# Side-chain swaps in a nanobody modelled against a DNA ligase BRCT domain

The starting design was a nanobody (VHH) set against a helical face of the BRCT domain of DNA ligase from Chlorobium chlorochromatii.

Target sequence: QVNRNFEGMSLLFTGTLERYTRQQAAELVVERGGRVVESISKKTSLLVAGRDGGSKLDKAHKLGVRVISEDEFMGMM

Starting nanobody: DVQLVESGGGLVHPGGSLRLSCAASGRTDSIFMTGWFRQAPGKDREFVAAITWALGRTYYADSVQGRFTISRDNDKNSVYLQMNSLKPEDTAVYYCAALLKAQISRVEEDYDYWGRGTQVTVSS

A model of the two together, with the target as the first chain:
Amino acid sequence: QVNRNFEGMSLLFTGTLERYTRQQAAELVVERGGRVVESISKKTSLLVAGRDGGSKLDKAHKLGVRVISEDEFMGMM
Amino acid sequence: DVQLVESGGGLVHPGGSLRLSCAASGRTDSIFMTGWFRQAPGKDREFVAAITWALGRTYYADSVQGRFTISRDNDKNSVYLQMNSLKPEDTAVYYCAALLKAQISRVEEDYDYWGRGTQVTVSS
């Protein structure tokens, strides 16, 4: 029943998520065909920003990486 | 580093049951998935079952589906394999393995740390 909504995508999590731990979120991504990365690059598909994740937001902007909230992440699942 | 120690192997008659344990120590907070593999004499090591550490998703080889159950005790950093309705073809050395990269895999080469194995023998 698990879709492949993240197929071919790489996601980076920053800050504190409200709904999931980082490890739980990583499993949800992997189940849907995605990869979880530990460092941002131009090839990063999405930065999922939780509370207090501001330091990586500047890098995401400079690299053109799309930033989404945890709620947006949950909607894309 | 992660250390894995298996226990619970032994000799059992066909139709019997055994419960294997795998105790993890060291940097256990880095484990994504723990699996069981087995190797019979003269054969390649094959996947048996695996469980993810965060959500507890389980995966089974077709040959053991319905007979084996993998579970995890978070407080003890331990993973268990309950083996029921054992058959002679289940005879093998059983290995516990830990996968640290965030990926779901049944492929032995993807697993980073291995225990020494525990012998299971199913025989009349």

Numbering is sequential along each chain rather than by an antibody scheme, and residues are the nanobody's unless marked as the target's. All structures and effects were computed, and none was measured in an experiment.

The CDR2 loop gathered around target Glu27, which formed hydrogen bonds with Thr52 and the backbone of Ala54 and Leu55. Ala54 also lay against target Gln23 and Gln24, Leu55 lay against target Gln24 and Leu28, and Arg57 made a salt bridge with target Glu31. Phe32 in CDR1 covered target Glu27 and Val30, while Ile104 in CDR3 rested on target Val30 and Glu31. Each mutant was compared with the parent, the best design up to that point.

## F32V and L55I

This pair was predicted to be very harmful. The mutant could not be placed reliably on the target. Valine lacks the reach of the Phe32 ring, and isoleucine branches closer to the backbone than leucine, so either swap may have spoiled the fit around target Glu27.

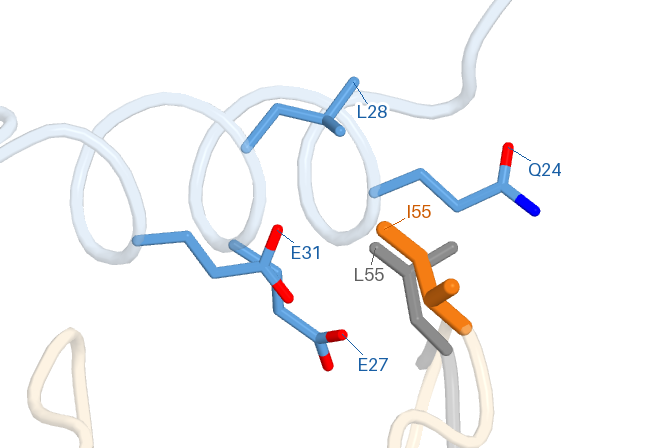
L55I beside target Gln24, Glu27, Leu28 and Glu31, with the old side chain gray, the new one orange and target residues blue. Throughout, dashed lines are the polar contacts of just the one model drawn; the description keeps to bonds found in a majority of the models.

## F32K, T52N, A102I and Q103M

The predicted effect was strongly negative. No dependable complex emerged. Lysine put a charge where Phe32 had covered the nonpolar target Val30, and asparagine altered a hydrogen-bond partner of target Glu27. These seemed likelier causes than the swaps of Ala102 and Gln103, which had only grazed target Val30.

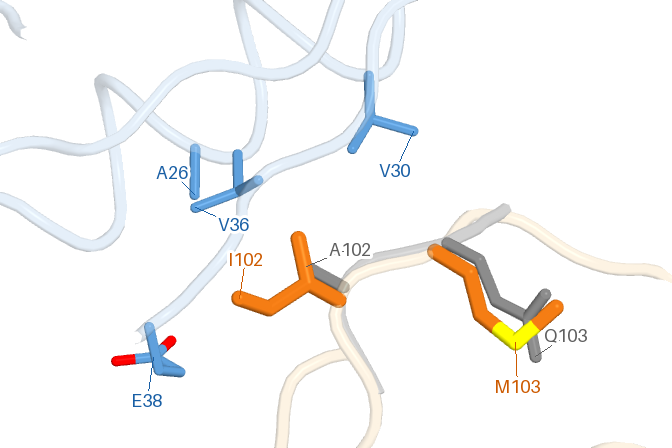
A102I and Q103M near target Ala26, Val30, Val36 and Glu38, with the mutant laid onto the parent's pose.

## F32I and R57Y

The mutant ranked far lower than the parent. Its position on the target was uncertain. It had given up both the flat ring over target Val30 and the positive charge paired with target Glu31, and the two costs could not be separated.

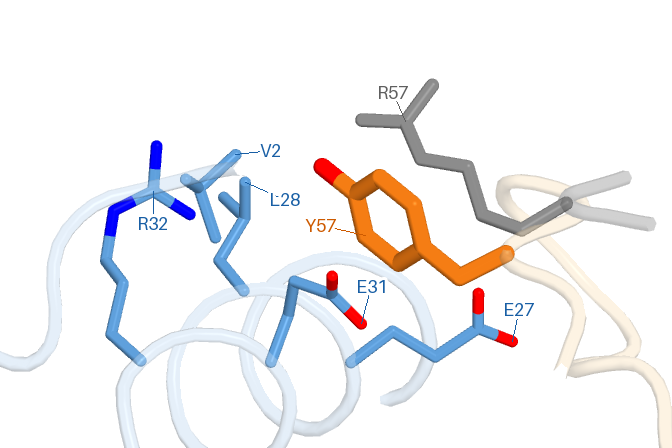
R57Y with target Glu27, Leu28, Glu31 and Arg32.

## F32R and I104K

These swaps were predicted to weaken binding greatly. The model found no convincing arrangement. Positive charges might seem suited to a glutamate-bearing helix, but Phe32 and Ile104 had both touched target Val30, which probably needed nonpolar cover.

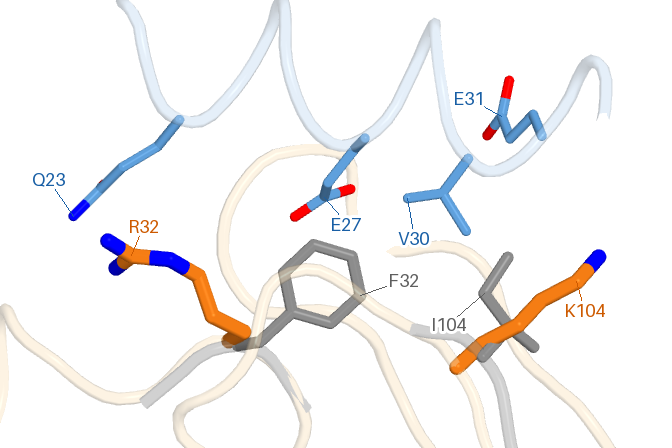
F32R and I104K with target Gln23, Glu27, Val30 and Glu31.

## L55I and G56T

This mutant ranked plainly lower. Ile55 nevertheless kept leucine's contacts with target Gln24, Glu27 and Leu28, including the backbone hydrogen bond, and Thr56 skimmed target Glu27 as glycine had. The contacts did not explain the decline, though adjacent β-branched residues may have strained the loop.

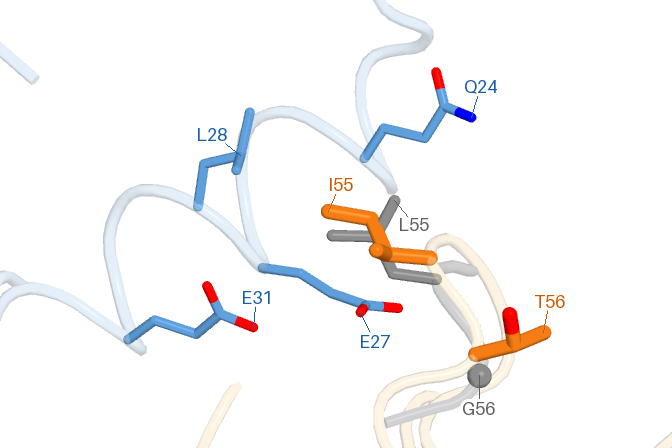
L55I and G56T with target Gln24, Glu27, Leu28 and Glu31.

## F32I, A54Y, G56A and R57G

The combination was predicted to be severely harmful. It yielded no trustworthy placement. Tyrosine may have been too bulky where Ala54 approached target Gln23 and Gln24, but the Phe32 ring and the Arg57 salt bridge had also been removed.

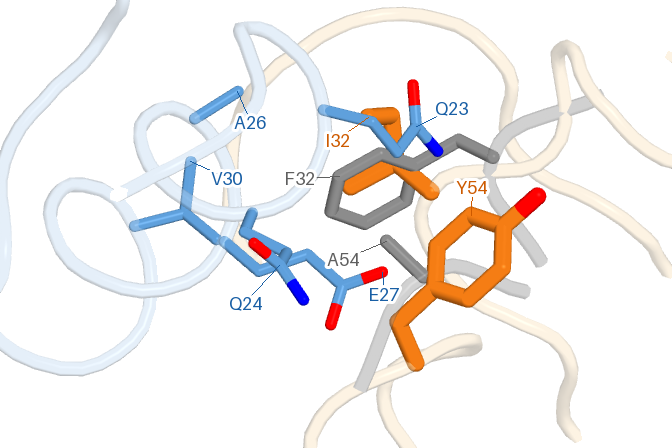
A54Y and F32I with target Gln23, Gln24, Ala26, Glu27 and Val30.

## F32L, T52S, L55D and I104K

Predicted binding was much weaker with these swaps. How the chains met was left unresolved. Asp55 brought a negative charge to a position beside target Glu27 and Leu28, plausibly trading nonpolar contact for repulsion. The other swaps trimmed side chains touching target Glu27 and put a charge beside target Val30.

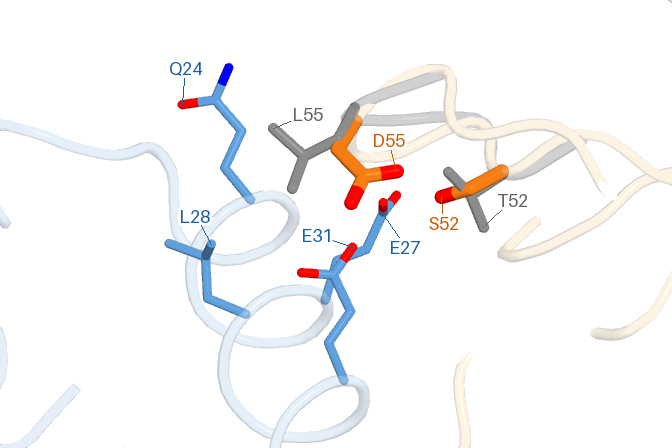
L55D and T52S near target Gln24, Glu27, Leu28 and Glu31, with the mutant laid onto the parent's pose.

## F32R, A54Q, L55V and R57K

Here the predicted effect was sharply negative. No reliable binding mode was found. Lysine preserved the charge facing target Glu31, but that did not offset the accompanying changes: a charged replacement for Phe32, a longer one for Ala54 and a shorter one for Leu55.

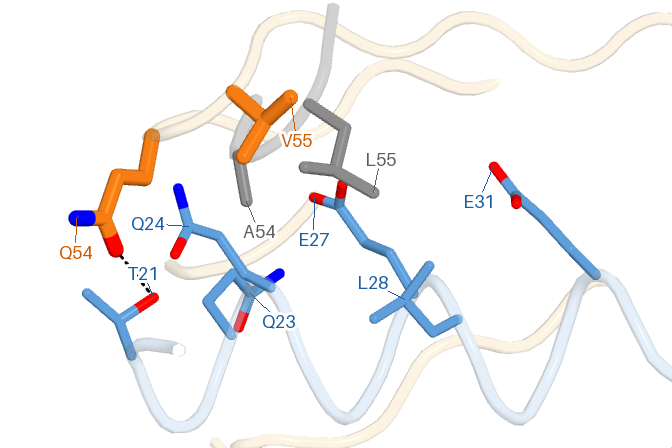
L55V and A54Q with target Gln23, Gln24, Glu27, Leu28 and Glu31.

## T52N, L55I, G56R and R57N

This rewritten CDR2 ranked far below the parent. The complex was poorly defined even with Phe32 intact, suggesting that the loop around target Glu27 mattered in its own right. Arg56 did not rescue the mutant by supplying the charge removed from position 57.

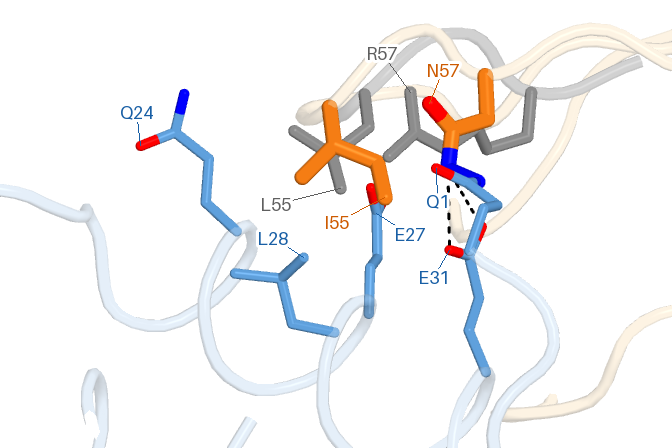
L55I and R57N with target Gln24, Glu27, Leu28 and Glu31.

## F32L and R57F

The pair was predicted to weaken binding substantially. Leu32 still touched target Glu27 but no longer reached target Val30. Phe57 exchanged the salt bridge for broader contact across target Glu27, Leu28 and Glu31.

The backbone of Ile31 and Trp53 gained hydrogen bonds to target Gln23 and Glu27, respectively, while Ala54 stopped nestling against the latter. The lost cover on target Val30 was a plausible cause, although neither swap was isolated.

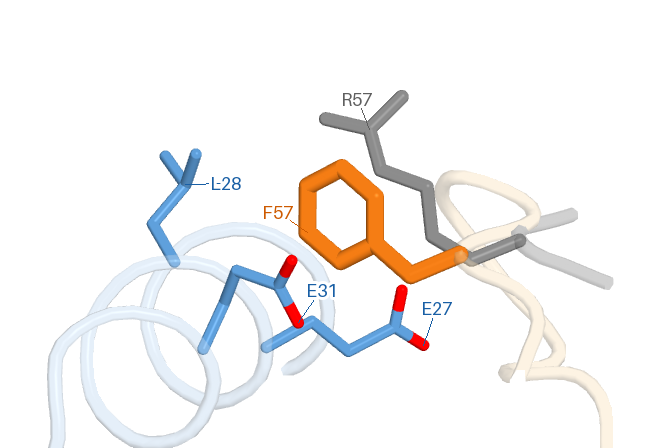
R57F with target Glu27, Leu28 and Glu31.

## L99I and Q103L

These CDR3 swaps were predicted to be helpful, and the mutant became the parent. Position 99 made no lasting target contact in either form, and Leu103 only brushed target Val30, as glutamine had. Elsewhere, Phe32 extended its contact to target Ala26, and the Trp53 backbone gained a hydrogen bond to target Glu27. The benefit may have been indirect, arising from how the loops settled together.

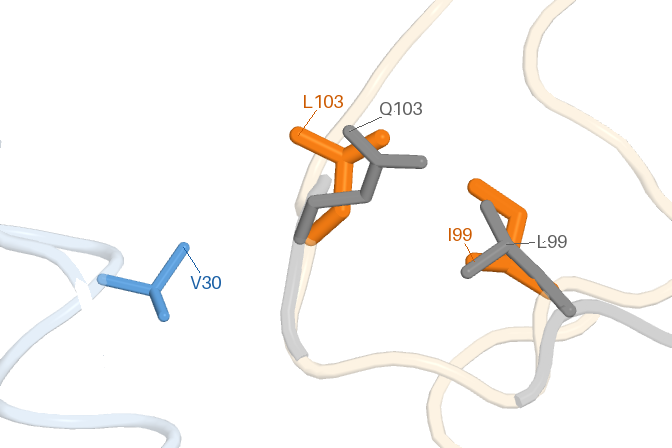
Q103L and L99I with target Val30.

## T52H and L103Y

The mutant ranked much lower than its new parent. It could not be docked with any certainty. Histidine replaced the compact hydroxyl-bearing side chain bonded to target Glu27 and may have crowded that site. Tyr103 also added bulk near target Val30, so the cause remained ambiguous.

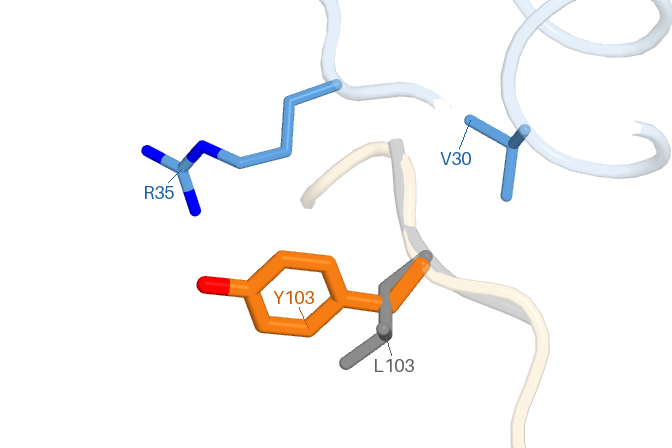
L103Y near target Val30 and Arg35, with the mutant laid onto the parent's pose.

## F32M, A54V, L55F and R57F

A large negative effect was predicted. The mutant had no well-supported position on the helix. All the new side chains were hydrophobic, but larger residues at 54 and 55 may have held CDR2 away from target Glu27, and flexible methionine may have been a poor substitute for the Phe32 ring.

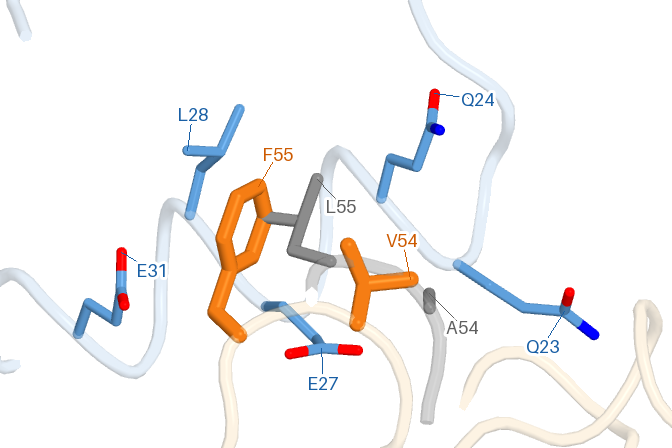
L55F and A54V with target Gln23, Gln24, Glu27, Leu28 and Glu31.

## D29S and L103V

These swaps were predicted to be harmless but no improvement, so the parent was kept. Ser29 made a backbone hydrogen bond to target Gln23, which aspartate had scarcely reached, while the Trp53 backbone lost its bond to target Glu27. Val103 stayed at the fringe of target Val30. The gain and loss may have cancelled.

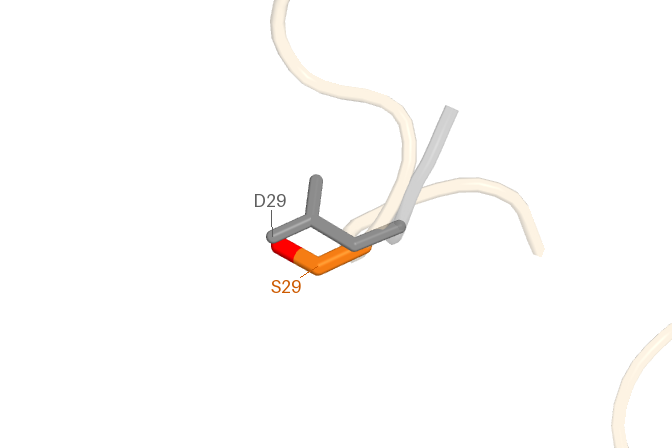
D29S, with no target residue close enough to be drawn.

## F32L and A54S

Together these were predicted to be highly harmful. The model did not settle on a credible complex. Leucine offered less surface than Phe32 had spread over target Ala26, Glu27 and Val30, and serine added a hydroxyl at a close approach to the helix. Leu32 had now appeared in steep declines with different partners, which cast suspicion on it.

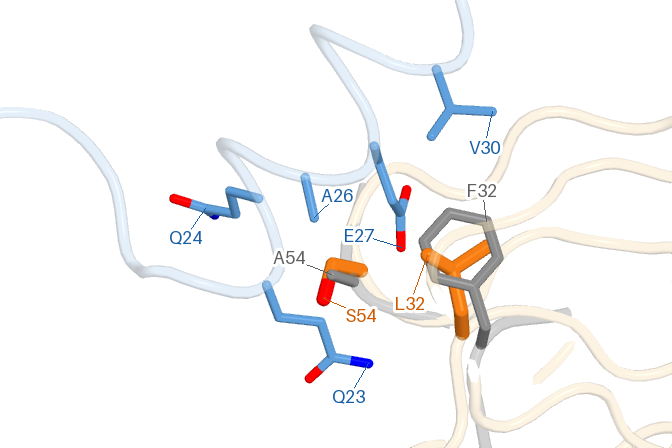
A54S and F32L with target Gln23, Gln24, Ala26, Glu27 and Val30.

## F32I, G56D, Y59R and I104L

This mutant ranked far lower. Ile32 still touched target Ala26, Glu27 and Val30, but the nanobody shifted. Asp56 lost glycine's slight contact with target Glu27, Arg59 lay faintly against target Val2 instead of Glu31, and Leu104 left target Val30 and Glu31 to graze Val37.

New contacts paired Arg27 with target Glu38 in a salt bridge, Ile99 with target Val30 and Lys101 with target Val36. They evidently did not make up for disturbing the original arrangement.

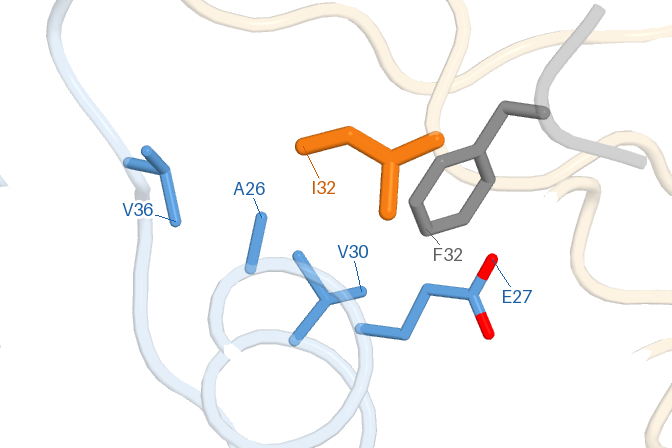
F32I with target Ala26, Glu27, Val30 and Val36.

## Y59H and L100V

The predicted effect was positive, and both swaps were carried forward. Tyr59 had only brushed target Glu31, His59 made no persistent target contact, and position 100 had none before or after. The Trp53 backbone even lost its hydrogen bond to target Glu27, so the contacts left this gain unexplained.

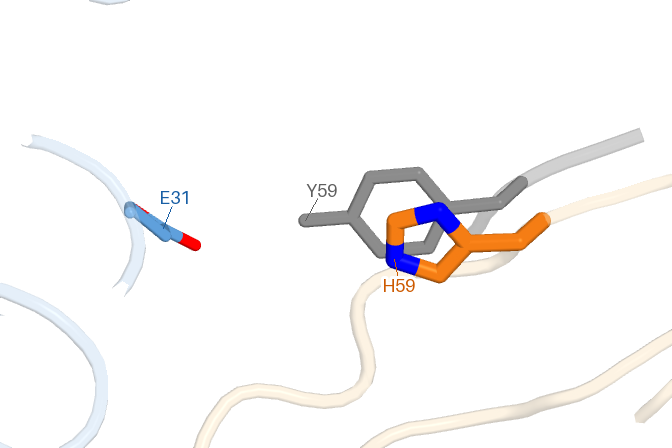
Y59H with target Glu31.

## T52N and R57D

This pair was predicted to weaken binding markedly. Asn52 still touched target Glu27, but its hydrogen bond went to target Glu31 instead. Asp57 placed a negative charge beside that same Glu31, where arginine had formed a salt bridge. The nanobody shifted, and Ala54 lost its snug contact with target Glu27. Repulsion and the diverted bond probably both contributed.

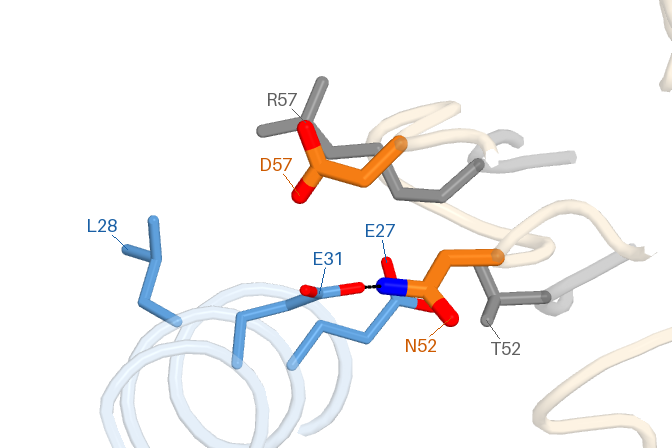
R57D and T52N with target Glu27, Leu28 and Glu31.

## M33Y, T34S, W53R and R57F

The mutant ranked higher and replaced the parent. Positions 33 and 34 remained without stable target contacts. Arg53 hydrogen-bonded to target Glu27 through its backbone, where tryptophan had made only glancing contact. Phe57 spread across target Glu27, Leu28 and Glu31, and His59 gained a hydrogen bond to target Glu31, although Ala54 no longer pressed against target Glu27.

The salt bridge was thus dispensable in this setting, perhaps because the ring covered target Leu28 while His59 supplied a polar partner. No swap could be credited alone, but the earlier mutants carrying Phe57 had all lacked Phe32, which this one retained.

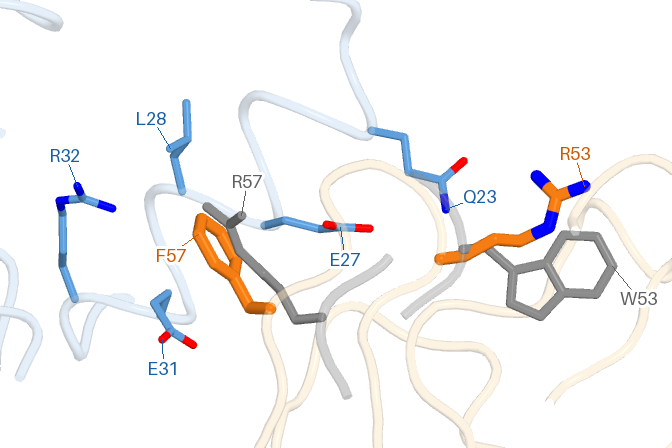
R57F and W53R with target Gln23, Glu27, Leu28, Glu31 and Arg32.

## The resulting design

That last mutant was the best overall, ranking far above the start with a confidently predicted interface. It carried M33Y, T34S, W53R, R57F, Y59H, L99I, L100V and Q103L.

Final nanobody: DVQLVESGGGLVHPGGSLRLSCAASGRTDSIFYSGWFRQAPGKDREFVAAITRALGFTHYADSVQGRFTISRDNDKNSVYLQMNSLKPEDTAVYYCAAIVKALISRVEEDYDYWGRGTQVTVSS

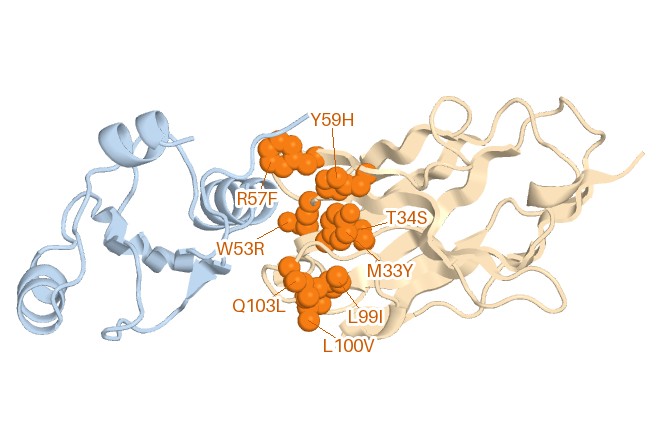
The whole final complex, with the target pale blue, the nanobody pale orange and side chains differing from the start as orange spheres.

## What the predictions favored

The predictions favored a binder that surrounded target Glu27 with hydrogen bonds and covered the nonpolar surface nearby. Thr52 and the backbone of residues 53 to 55 supplied those bonds, and the Ile31 backbone bonded to target Gln23. The preferred loop kept a small hydroxyl-bearing residue at 52, a small alanine at 54, leucine at 55 against target Leu28, and glycine at 56.

The favored cover for target Val30 was the aromatic Phe32, which also reached target Ala26, together with the aliphatic Ile104. Every mutant that replaced Phe32 ranked far lower, though each carried other swaps. Target Glu31 was suited either by Arg57 or, in the best design, by aromatic Phe57 with His59 as a hydrogen-bond partner.

Changes to avoid, as judged from combined swaps, were replacing Phe32 or Thr52, enlarging Ala54, placing acidic residues near target Glu27 or Glu31, and putting charges at 32 or 104 beside target Val30. Every predicted gain left Phe32, Thr52, Ala54, Leu55 and Ile104 in place and adjusted the positions around them.